The surface in question belonged to a TPM domain-containing protein from Schleiferiaceae. It took in part of a beta sheet and the neighbouring helices and loops, with a mix of hydrophobic, polar and charged side chains. All structures and outcomes described here were computed, and none was measured.

Target sequence: MLSDFLTSEEIERIEKAIEEAECVTSGEIRIHITSKHDYDDILLAAVDKFAELGMDNTQEHNGVLIFICPARKEFAIIGDEGINRLVGQDFWDATRDVMLAEFKKGLFANGIIKGVKQAGESLAKFFPGKKSSVNELPNHISYD

Starting minibinder, 73 residues: QRARIAILVPRSDPRRRERLRRALERRAAEAERRGRRLEVLLFEADDDDRSARELASEEGLSLVLVFPWDDDQ

In silico complex, binder last:
């Protein structure tokens, strides 16, 4: 299933990109990629995954979930309240735009990597790099 | 601890919006039983979600934004 969408090499590149982004920000970035495309509404699927992953369990409420369904060609970005209190209305526009540009070309790994890097750079302005080694959220990438 | 999620619903028929509202309320009740407070605010987007993004920023809400990348429809 994952071999049909992302190769193991691409997955490693994405995880490295998340680690690098989290070096410059205390914000915690997580990716969920779903192969399930028969859900009724992506909004419900994304909200369910956000809750399941405990994404609201960071001290600064600065978790970000990027939820991607390649089969339905849509994705969602969920930013926790700590982020939304501090940022302007266009905060997610740059991340959205870089991901869309690559996804429309069929370049999924590139789109995720660019989105993670852009999100990390954007978050660093409000949540500068952490010195702690403790991650407050689960694995960087989850799949179903 | 309380989580508040703002969800932008594209213009859709009222039945989809009502189904989403009920499903989200049920999820909020389940979270409360586990000791977490989840508040979900539904906004009806008119193809411009700027107002919902502005409100989420002003109120400090978790914001869910949906981006399709296939516009062949």
């Amino acid at each position: 299933m994952l071999s049909d969408f992302l190769t193991s090499e691409e997955i490693e590149r994405i995880e490295k990109a998340i680690e690098e982004a989290e070096c410059v920000t205390s914000g915690e970035i997580r990716i969920h990629i779903t192969s399930k495309h028969d859900y009724d509404d992506i909004l419900l699927a994304a909200v369910d995954k956000f809750a399941e992953l405990g994404m609201d369990n960071t001290q600064e409420h600065n978790g970000v979930l990027i939820f991607i369904c390649p089969a339905r060609k849509e994705f969602a970005i969920i930013g926790d309240e700590g982020i939304n209190r501090l940022v302007g209305q266009d905060f997610w526009d740059a991340t959205r735009d870089v991901m869309l540009a690559e996804f429309k070309k069929g370049l999924f790994a590139n789109g995720i990597i660019k989105g993670v890097k852009q999100a990390g750079e954007s978050l660093a302005k409000f949540f500068p790099g952490k010195k702690s080694s403790v991650n407050e959220l689960p694995n960087h990438i989850s799949y179903d | 601890q309380r989580a508040r999620i703002a969800i932008l619903v594209p213009r859709s028929d009222p039945r989809r919006r009502e189904r989403l509202r009920r499903a989200l309320e049920r999820r909020a009740a389940e979270a409360e039983r586990r000791g977490r407070r989840l508040e979900v605010l539904l906004f009806e987007a008119d193809d411009d979600d700027r107002s919902a993004r502005e409100l989420a920023s002003e109120e400090g809400l978790s914001l869910v934004l949906v981006f399709p990348w296939d516009d062949d429809q």

The starting binder had no reliably predicted position on the target. Each trial made replacements in the best binder so far, called the working design, and was compared with it.

## Trial 1: positions 61 and 67

Leu61Arg + Phe67Trp improved predicted binding and became the working design. A credible pose emerged, with Trp67, on the binder's third strand, pairing backbones with target Phe75 and resting against Phe75, Ile77, Arg96 and Leu100. The backbone of binder loop residue Arg61 hydrogen-bonded to target Asn84. The large indole plausibly suited this mostly hydrophobic patch, although either replacement could have mattered.

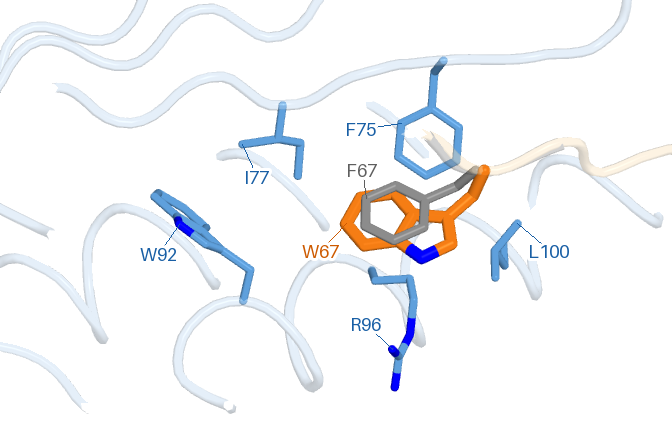
Phe67Trp, with the old side chain gray, the new one orange, and target Phe75, Ile77, Trp92, Arg96 and Leu100 blue. In every panel, a dashed line is a polar contact in that particular model; the text follows the consensus of the predictions, so the two can differ.

## Trial 2: positions 1, 20 and 65

With Gln1Asn + Leu20Met + Leu65Ser, predicted binding was reduced and the pose became uncertain. Binder Gln1 had hydrogen-bonded to target Asn57, Leu20 in the first helix had leaned on target Asp41, Leu43 and Leu44, and Leu65 had met target Trp92. Disturbing two hydrophobic contacts may have been too much.

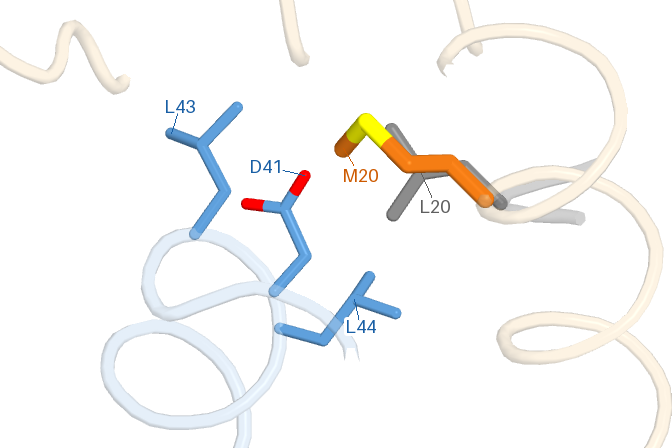
Leu20Met near target Asp41, Leu43 and Leu44.

## Trial 3: positions 66 to 68

Val66Ser + Trp67Phe + Pro68Ser was predicted to bind more tightly and was kept. Binder Ser68 formed a hydrogen bond to the backbone of target Lys73, which proline had only grazed. This may have outweighed lost packing, since Ser66 gave up target Ile42 and Ala76, keeping Leu43, and Phe67 no longer reached target Leu100.

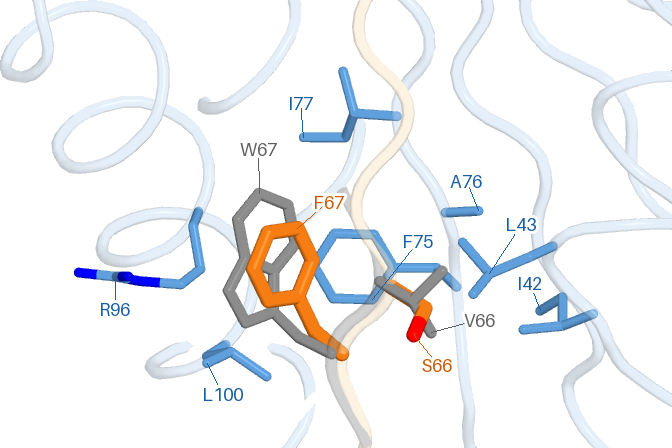
Trp67Phe and Val66Ser with target Ile42, Leu43, Phe75, Ala76, Ile77 and Leu100.

## Trial 4: positions 61 and 66

Arg61Met + Ser66Val reduced predicted binding. Binder Met61 kept the backbone bond to target Asn84 and Val66 regained target Ile42, while binder Val64 lost target Val47. These small shifts did not clearly explain the result.

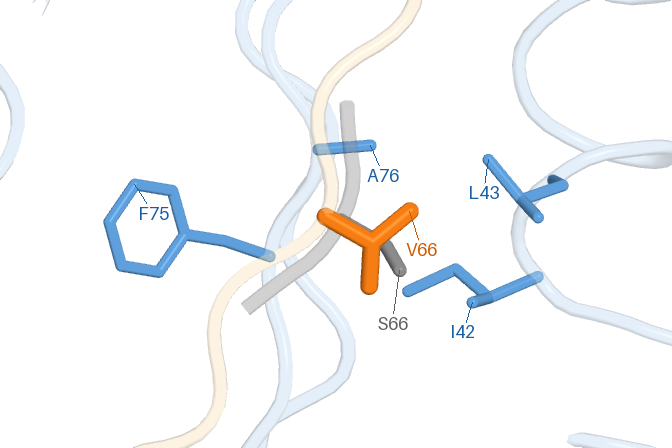
Ser66Val beside target Ile42, Leu43, Phe75 and Ala76.

## Trial 5: positions 63, 65 and 71

The Leu63Ile + Leu65Lys + Asp71Ala variant was predicted to bind more weakly. Binder residues 63 and 65 still paired with the backbones of target Gly79 and Ile77, but both left target Trp92. Lys65 also brought a positive charge near target Arg96, a likely source of repulsion. Binder Ala71 lost a faint contact with target Lys104.

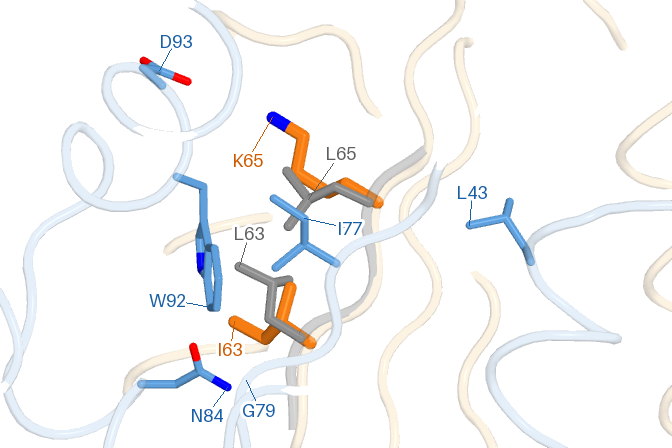
Leu65Lys and Leu63Ile near target Ile77, Gly79, Asn84 and Trp92.

## Trial 6: positions 7 and 27

Ile7Tyr + Arg27Gly sharply reduced predicted binding, leaving no dependable pose. Ile7, on the binder's first strand, had touched target Leu43, where tyrosine may have been too bulky. Binder Arg27 had lain against target Leu44 and formed a salt bridge with target Asp48. Glycine could do neither, and tends to destabilize helices.

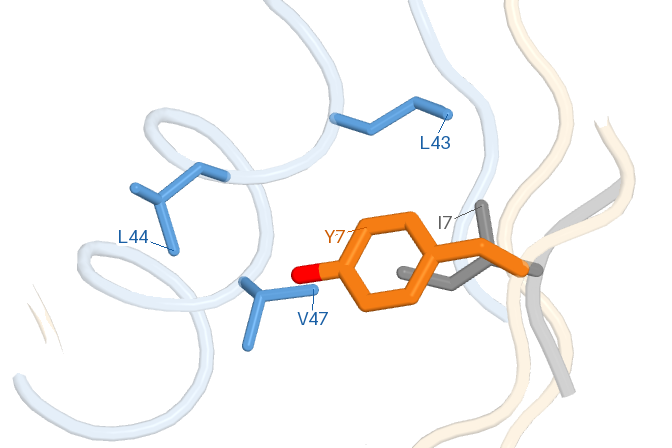
Ile7Tyr facing target Leu43, Leu44 and Val47.

## Trial 7: positions 62 and 67

Predicted binding improved with Ser62Ile + Phe67Trp, and both were carried forward. Binder Ile62 traded a hydrogen bond to target Asp80 for packing against target Phe50, while Trp67 reached target Leu100 again. Binder Asp47 also gained a salt bridge with target Arg96. Extra hydrophobic burial at both ends of the strand may have helped.

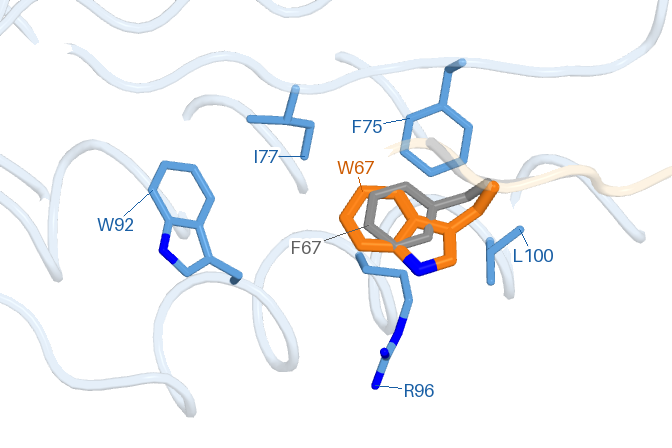
Phe67Trp among target Phe75, Ile77, Trp92, Arg96 and Leu100.

## Trial 8: positions 7 and 65

Ile7Leu + Leu65Gln improved predicted binding and entered the working design. Binder Leu7 still touched target Leu43. Gln65 kept both the pairing with target Ile77 and the contact with Trp92, without the charge lysine had brought. Binder Arg61 moved its backbone bond from target Asn84 to Glu81, and binder Ser57 and Gly60 engaged Asn84, so the benefit may have been indirect.

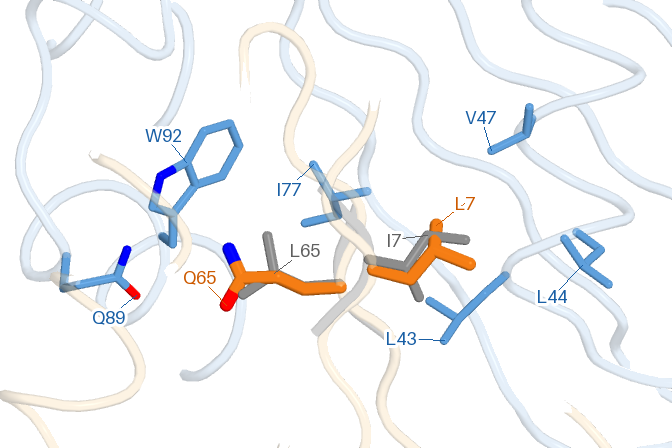
Leu65Gln and Ile7Leu with target Leu43, Ile77, Gln89 and Trp92.

## Trial 9: positions 50 and 60

Arg50His + Gly60Phe left predicted binding unchanged and was not kept. His50, in the binder's second helix, exchanged a salt bridge with target Asp90 for contact with target Gln89. Binder Phe60 made no lasting contact, but Arg61 took over the bond to target Asn84, perhaps compensating.

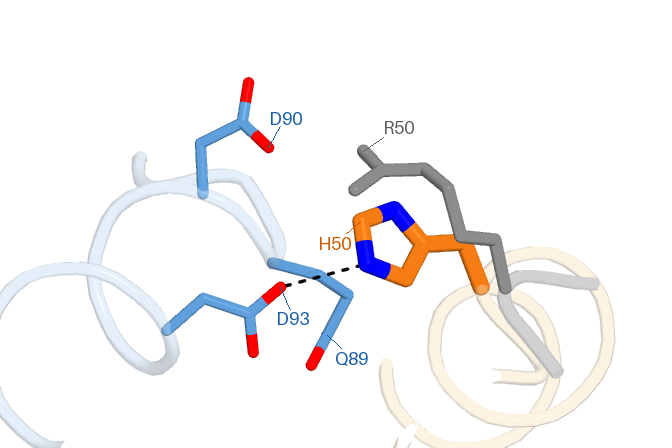
Arg50His near target Gln89, Asp90 and Asp93.

## Trial 10: positions 7 and 54

Leu7Arg + Glu54Asp was predicted to bind far more weakly, and the pose could no longer be trusted. Binder Glu54 had only brushed target Gln89. Arg7 was the likelier cause, since it put a charge where leucine had met hydrophobic target Leu43.

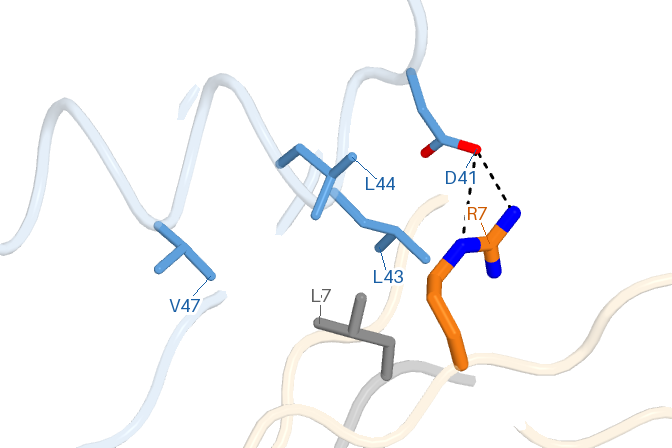
Leu7Arg facing target Asp41, Leu43, Leu44 and Val47.

## Trial 11: positions 2, 53 and 63

For Arg2Thr + Arg53Tyr + Leu63Ile, predicted binding was improved, and all three were retained. Binder Arg53 had formed a salt bridge with target Asp93 but sat near the like-charged Arg96. Tyr53 instead nestled against target Asn84, Gly88, Gln89 and Trp92, hydrogen-bonding to Asn84, Trp92 and the Val87 backbone. An uncharged ring with a hydroxyl appeared well suited to this partly polar site, though it was not tested alone. Binder Ile63 shifted from target Trp92 to Asn84, and position 2 stayed out of contact.

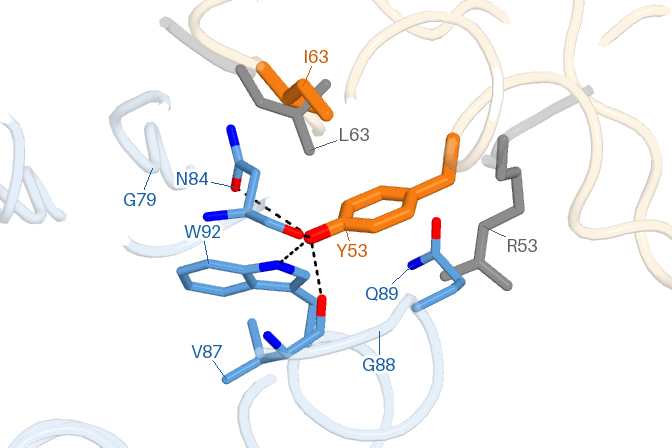
Arg53Tyr and Leu63Ile by target Gly79, Asn84, Val87, Gln89 and Trp92, with the old binder laid onto the new pose.

## Trial 12: positions 33, 38 and 54

Arg33Ala + Leu38Phe + Glu54Asp made no real difference to predicted binding. Binder positions 33 and 54 had no persistent contacts, and Phe38, on the second strand, reached target Ala51 to no evident benefit. The tolerance of Asp54 strengthened the case against Arg7 in trial 10.

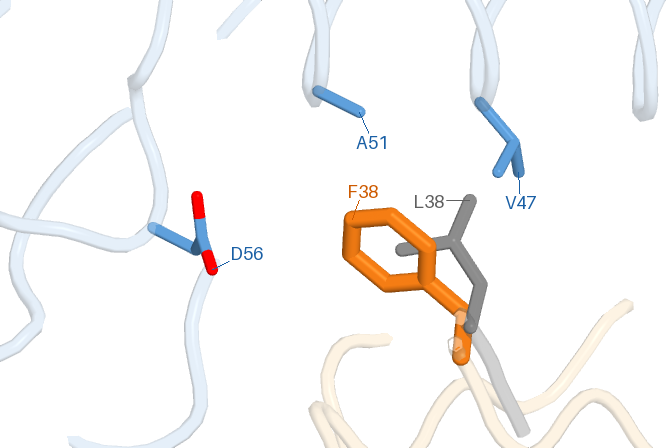
Leu38Phe near target Val47, Ala51 and Asp56.

## Trial 13: positions 25, 41 and 57

Predicted binding was unchanged by Glu25Ala + Leu41Lys + Ser57Ala. Binder positions 25 and 41 stayed clear of the target. Ala57 still touched target Asn84 but lost serine's hydrogen bond to its backbone, suggesting that the bond was dispensable.

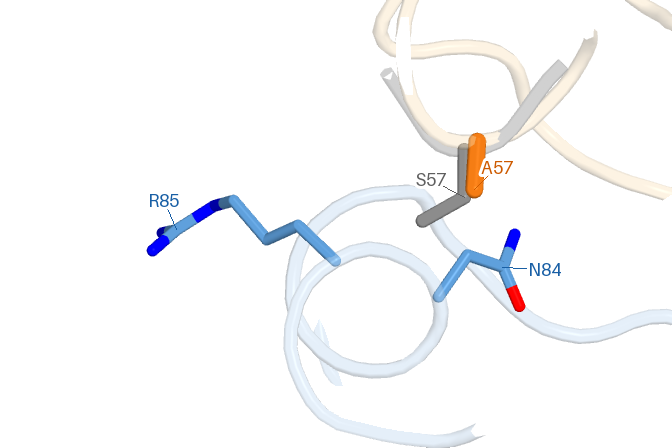
Ser57Ala beside target Asn84 and Arg85.

## Trial 14: positions 23 and 50

Ala23Gly + Arg50Lys reduced predicted binding. Binder Arg50 had by now formed salt bridges with both target Asp90 and Asp93, whereas lysine held only Asp93. Because His50 had been tolerated in an earlier design, glycine loosening the binder's first helix was also a plausible cause.

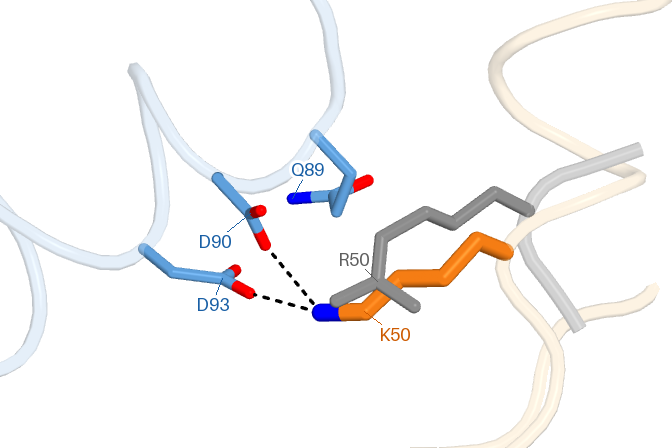
Arg50Lys with target Gln89, Asp90 and Asp93.

## Trial 15: positions 20, 69 and 71

Leu20Met + Trp69Lys + Asp71Ser greatly reduced predicted binding, and no reliable pose remained. Binder Trp69, just past the third strand, had filled a site lined by target Ile68, Pro70, Phe75, Phe103, Lys104 and Phe108. Lysine probably fitted this largely hydrophobic site poorly. However, Ser71 also removed a salt bridge with target Lys104, and Met20 had accompanied the loss of the pose in trial 2.

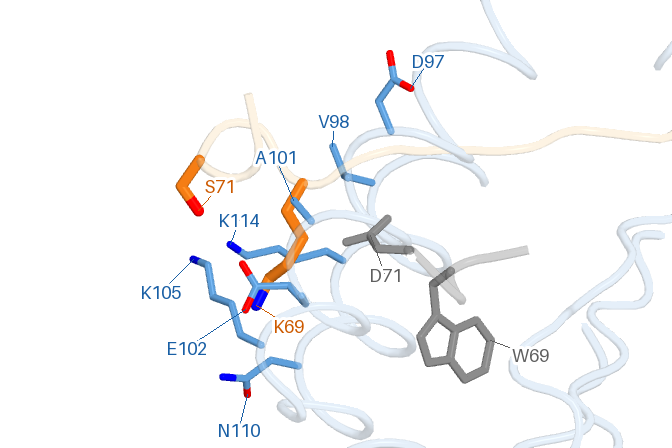
Trp69Lys and Asp71Ser laid onto the earlier design's pose, with target Asp97, Val98, Ala101, Glu102 and Lys105.

## Trial 16: positions 25 and 38

With Glu25Ala + Leu38Phe, predicted binding stayed about the same. Binder Ala25 made no contact, and Phe38 touched target Ala51 and Asp56. As in trial 12, a larger side chain at this edge seemed to add little.

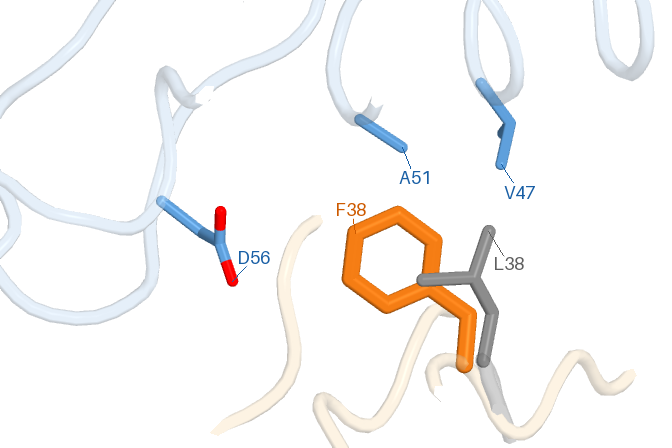
Leu38Phe by target Val47, Ala51 and Asp56.

## Trial 17: positions 27, 53 and 66

The Arg27Gly + Tyr53Phe + Ser66Glu variant was predicted to bind much more weakly. Binder Gly27 lost target Leu44 and Asp48. Phe53, lacking the hydroxyl, lost tyrosine's hydrogen bonds and its packing against target Asn84 and Trp92. Binder Glu66 placed a negative charge near target Glu74. Any of these could have contributed.

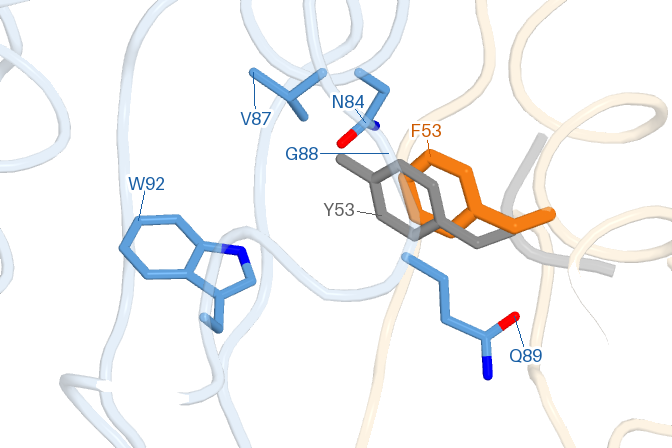
Tyr53Phe among target Asn84, Val87, Gly88, Gln89 and Trp92.

## Trial 18: positions 62 and 68

Ile62Ser + Ser68Ala left predicted binding essentially unchanged. Binder Ser62 gave up target Phe50 and recovered its hydrogen bond to Asp80. Ala68 lost the bond to target Lys73, while binder Asp71 and Asp72 gained contacts with target Lys73 and Lys104, respectively. Neither Ile62 nor Ser68 appeared essential by this stage.

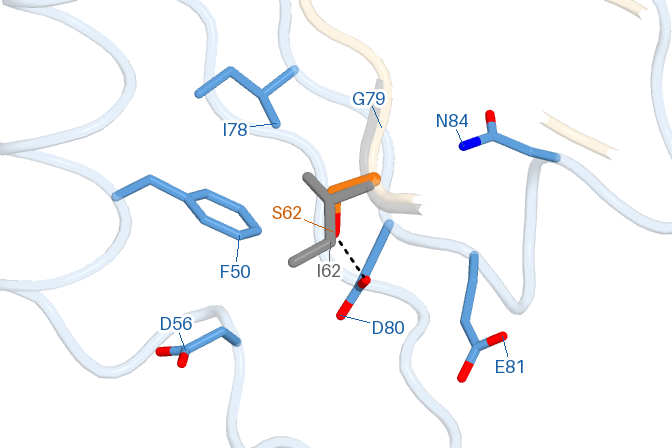
Ile62Ser near target Phe50, Gly79, Asp80 and Glu81.

## What the predictions favored

The best design overall came from trial 11. It had a confidently modelled interface and was predicted to bind far more tightly than the start.

Final sequence: QTARIALLVPRSDPRRRERLRRALERRAAEAERRGRRLEVLLFEADDDDRSAYELASEEGRIIVQSWSWDDDQ

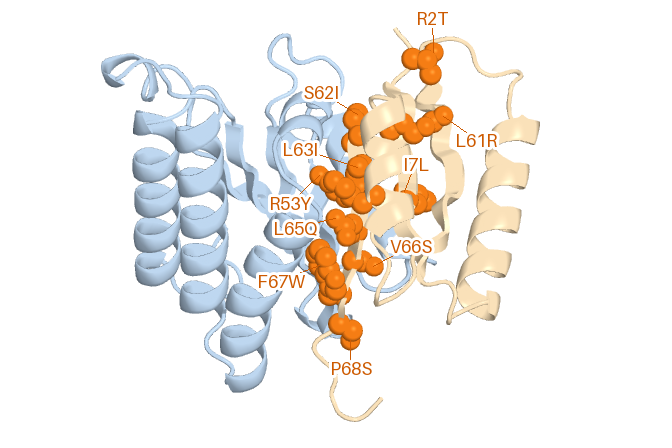
The final complex, with the target pale blue, the binder pale orange, and side chains that differ from the start as orange spheres.

The predictions favored a binder strand that paired with the target's sheet, joining binder positions 63, 65 and 67 to target Gly79, Ile77 and Phe75. Large aromatics suited its far end, with tryptophan or phenylalanine at 67 and tryptophan at 69 against target Phe103 and Phe108. Binder Leu7, Leu20 and Val64 covered the hydrophobic patch of target Leu43, Leu44 and Val47, while Tyr53 supplied both a ring and a hydroxyl near target Asn84 and Trp92. Around the rim, binder Arg27 met target Asp48, Arg50 met Asp90 and Asp93, and Asp71 met Lys104.

Because replacements came in groups, the warnings were inferences. The predictions argued against a bulky or charged residue at binder position 7, methionine at 20, glycine at 23 or 27, and lysine at 69. They also favored uncharged side chains at 65 and 66, such as glutamine and serine, over ones that matched the charge of nearby target Arg96 or Glu74.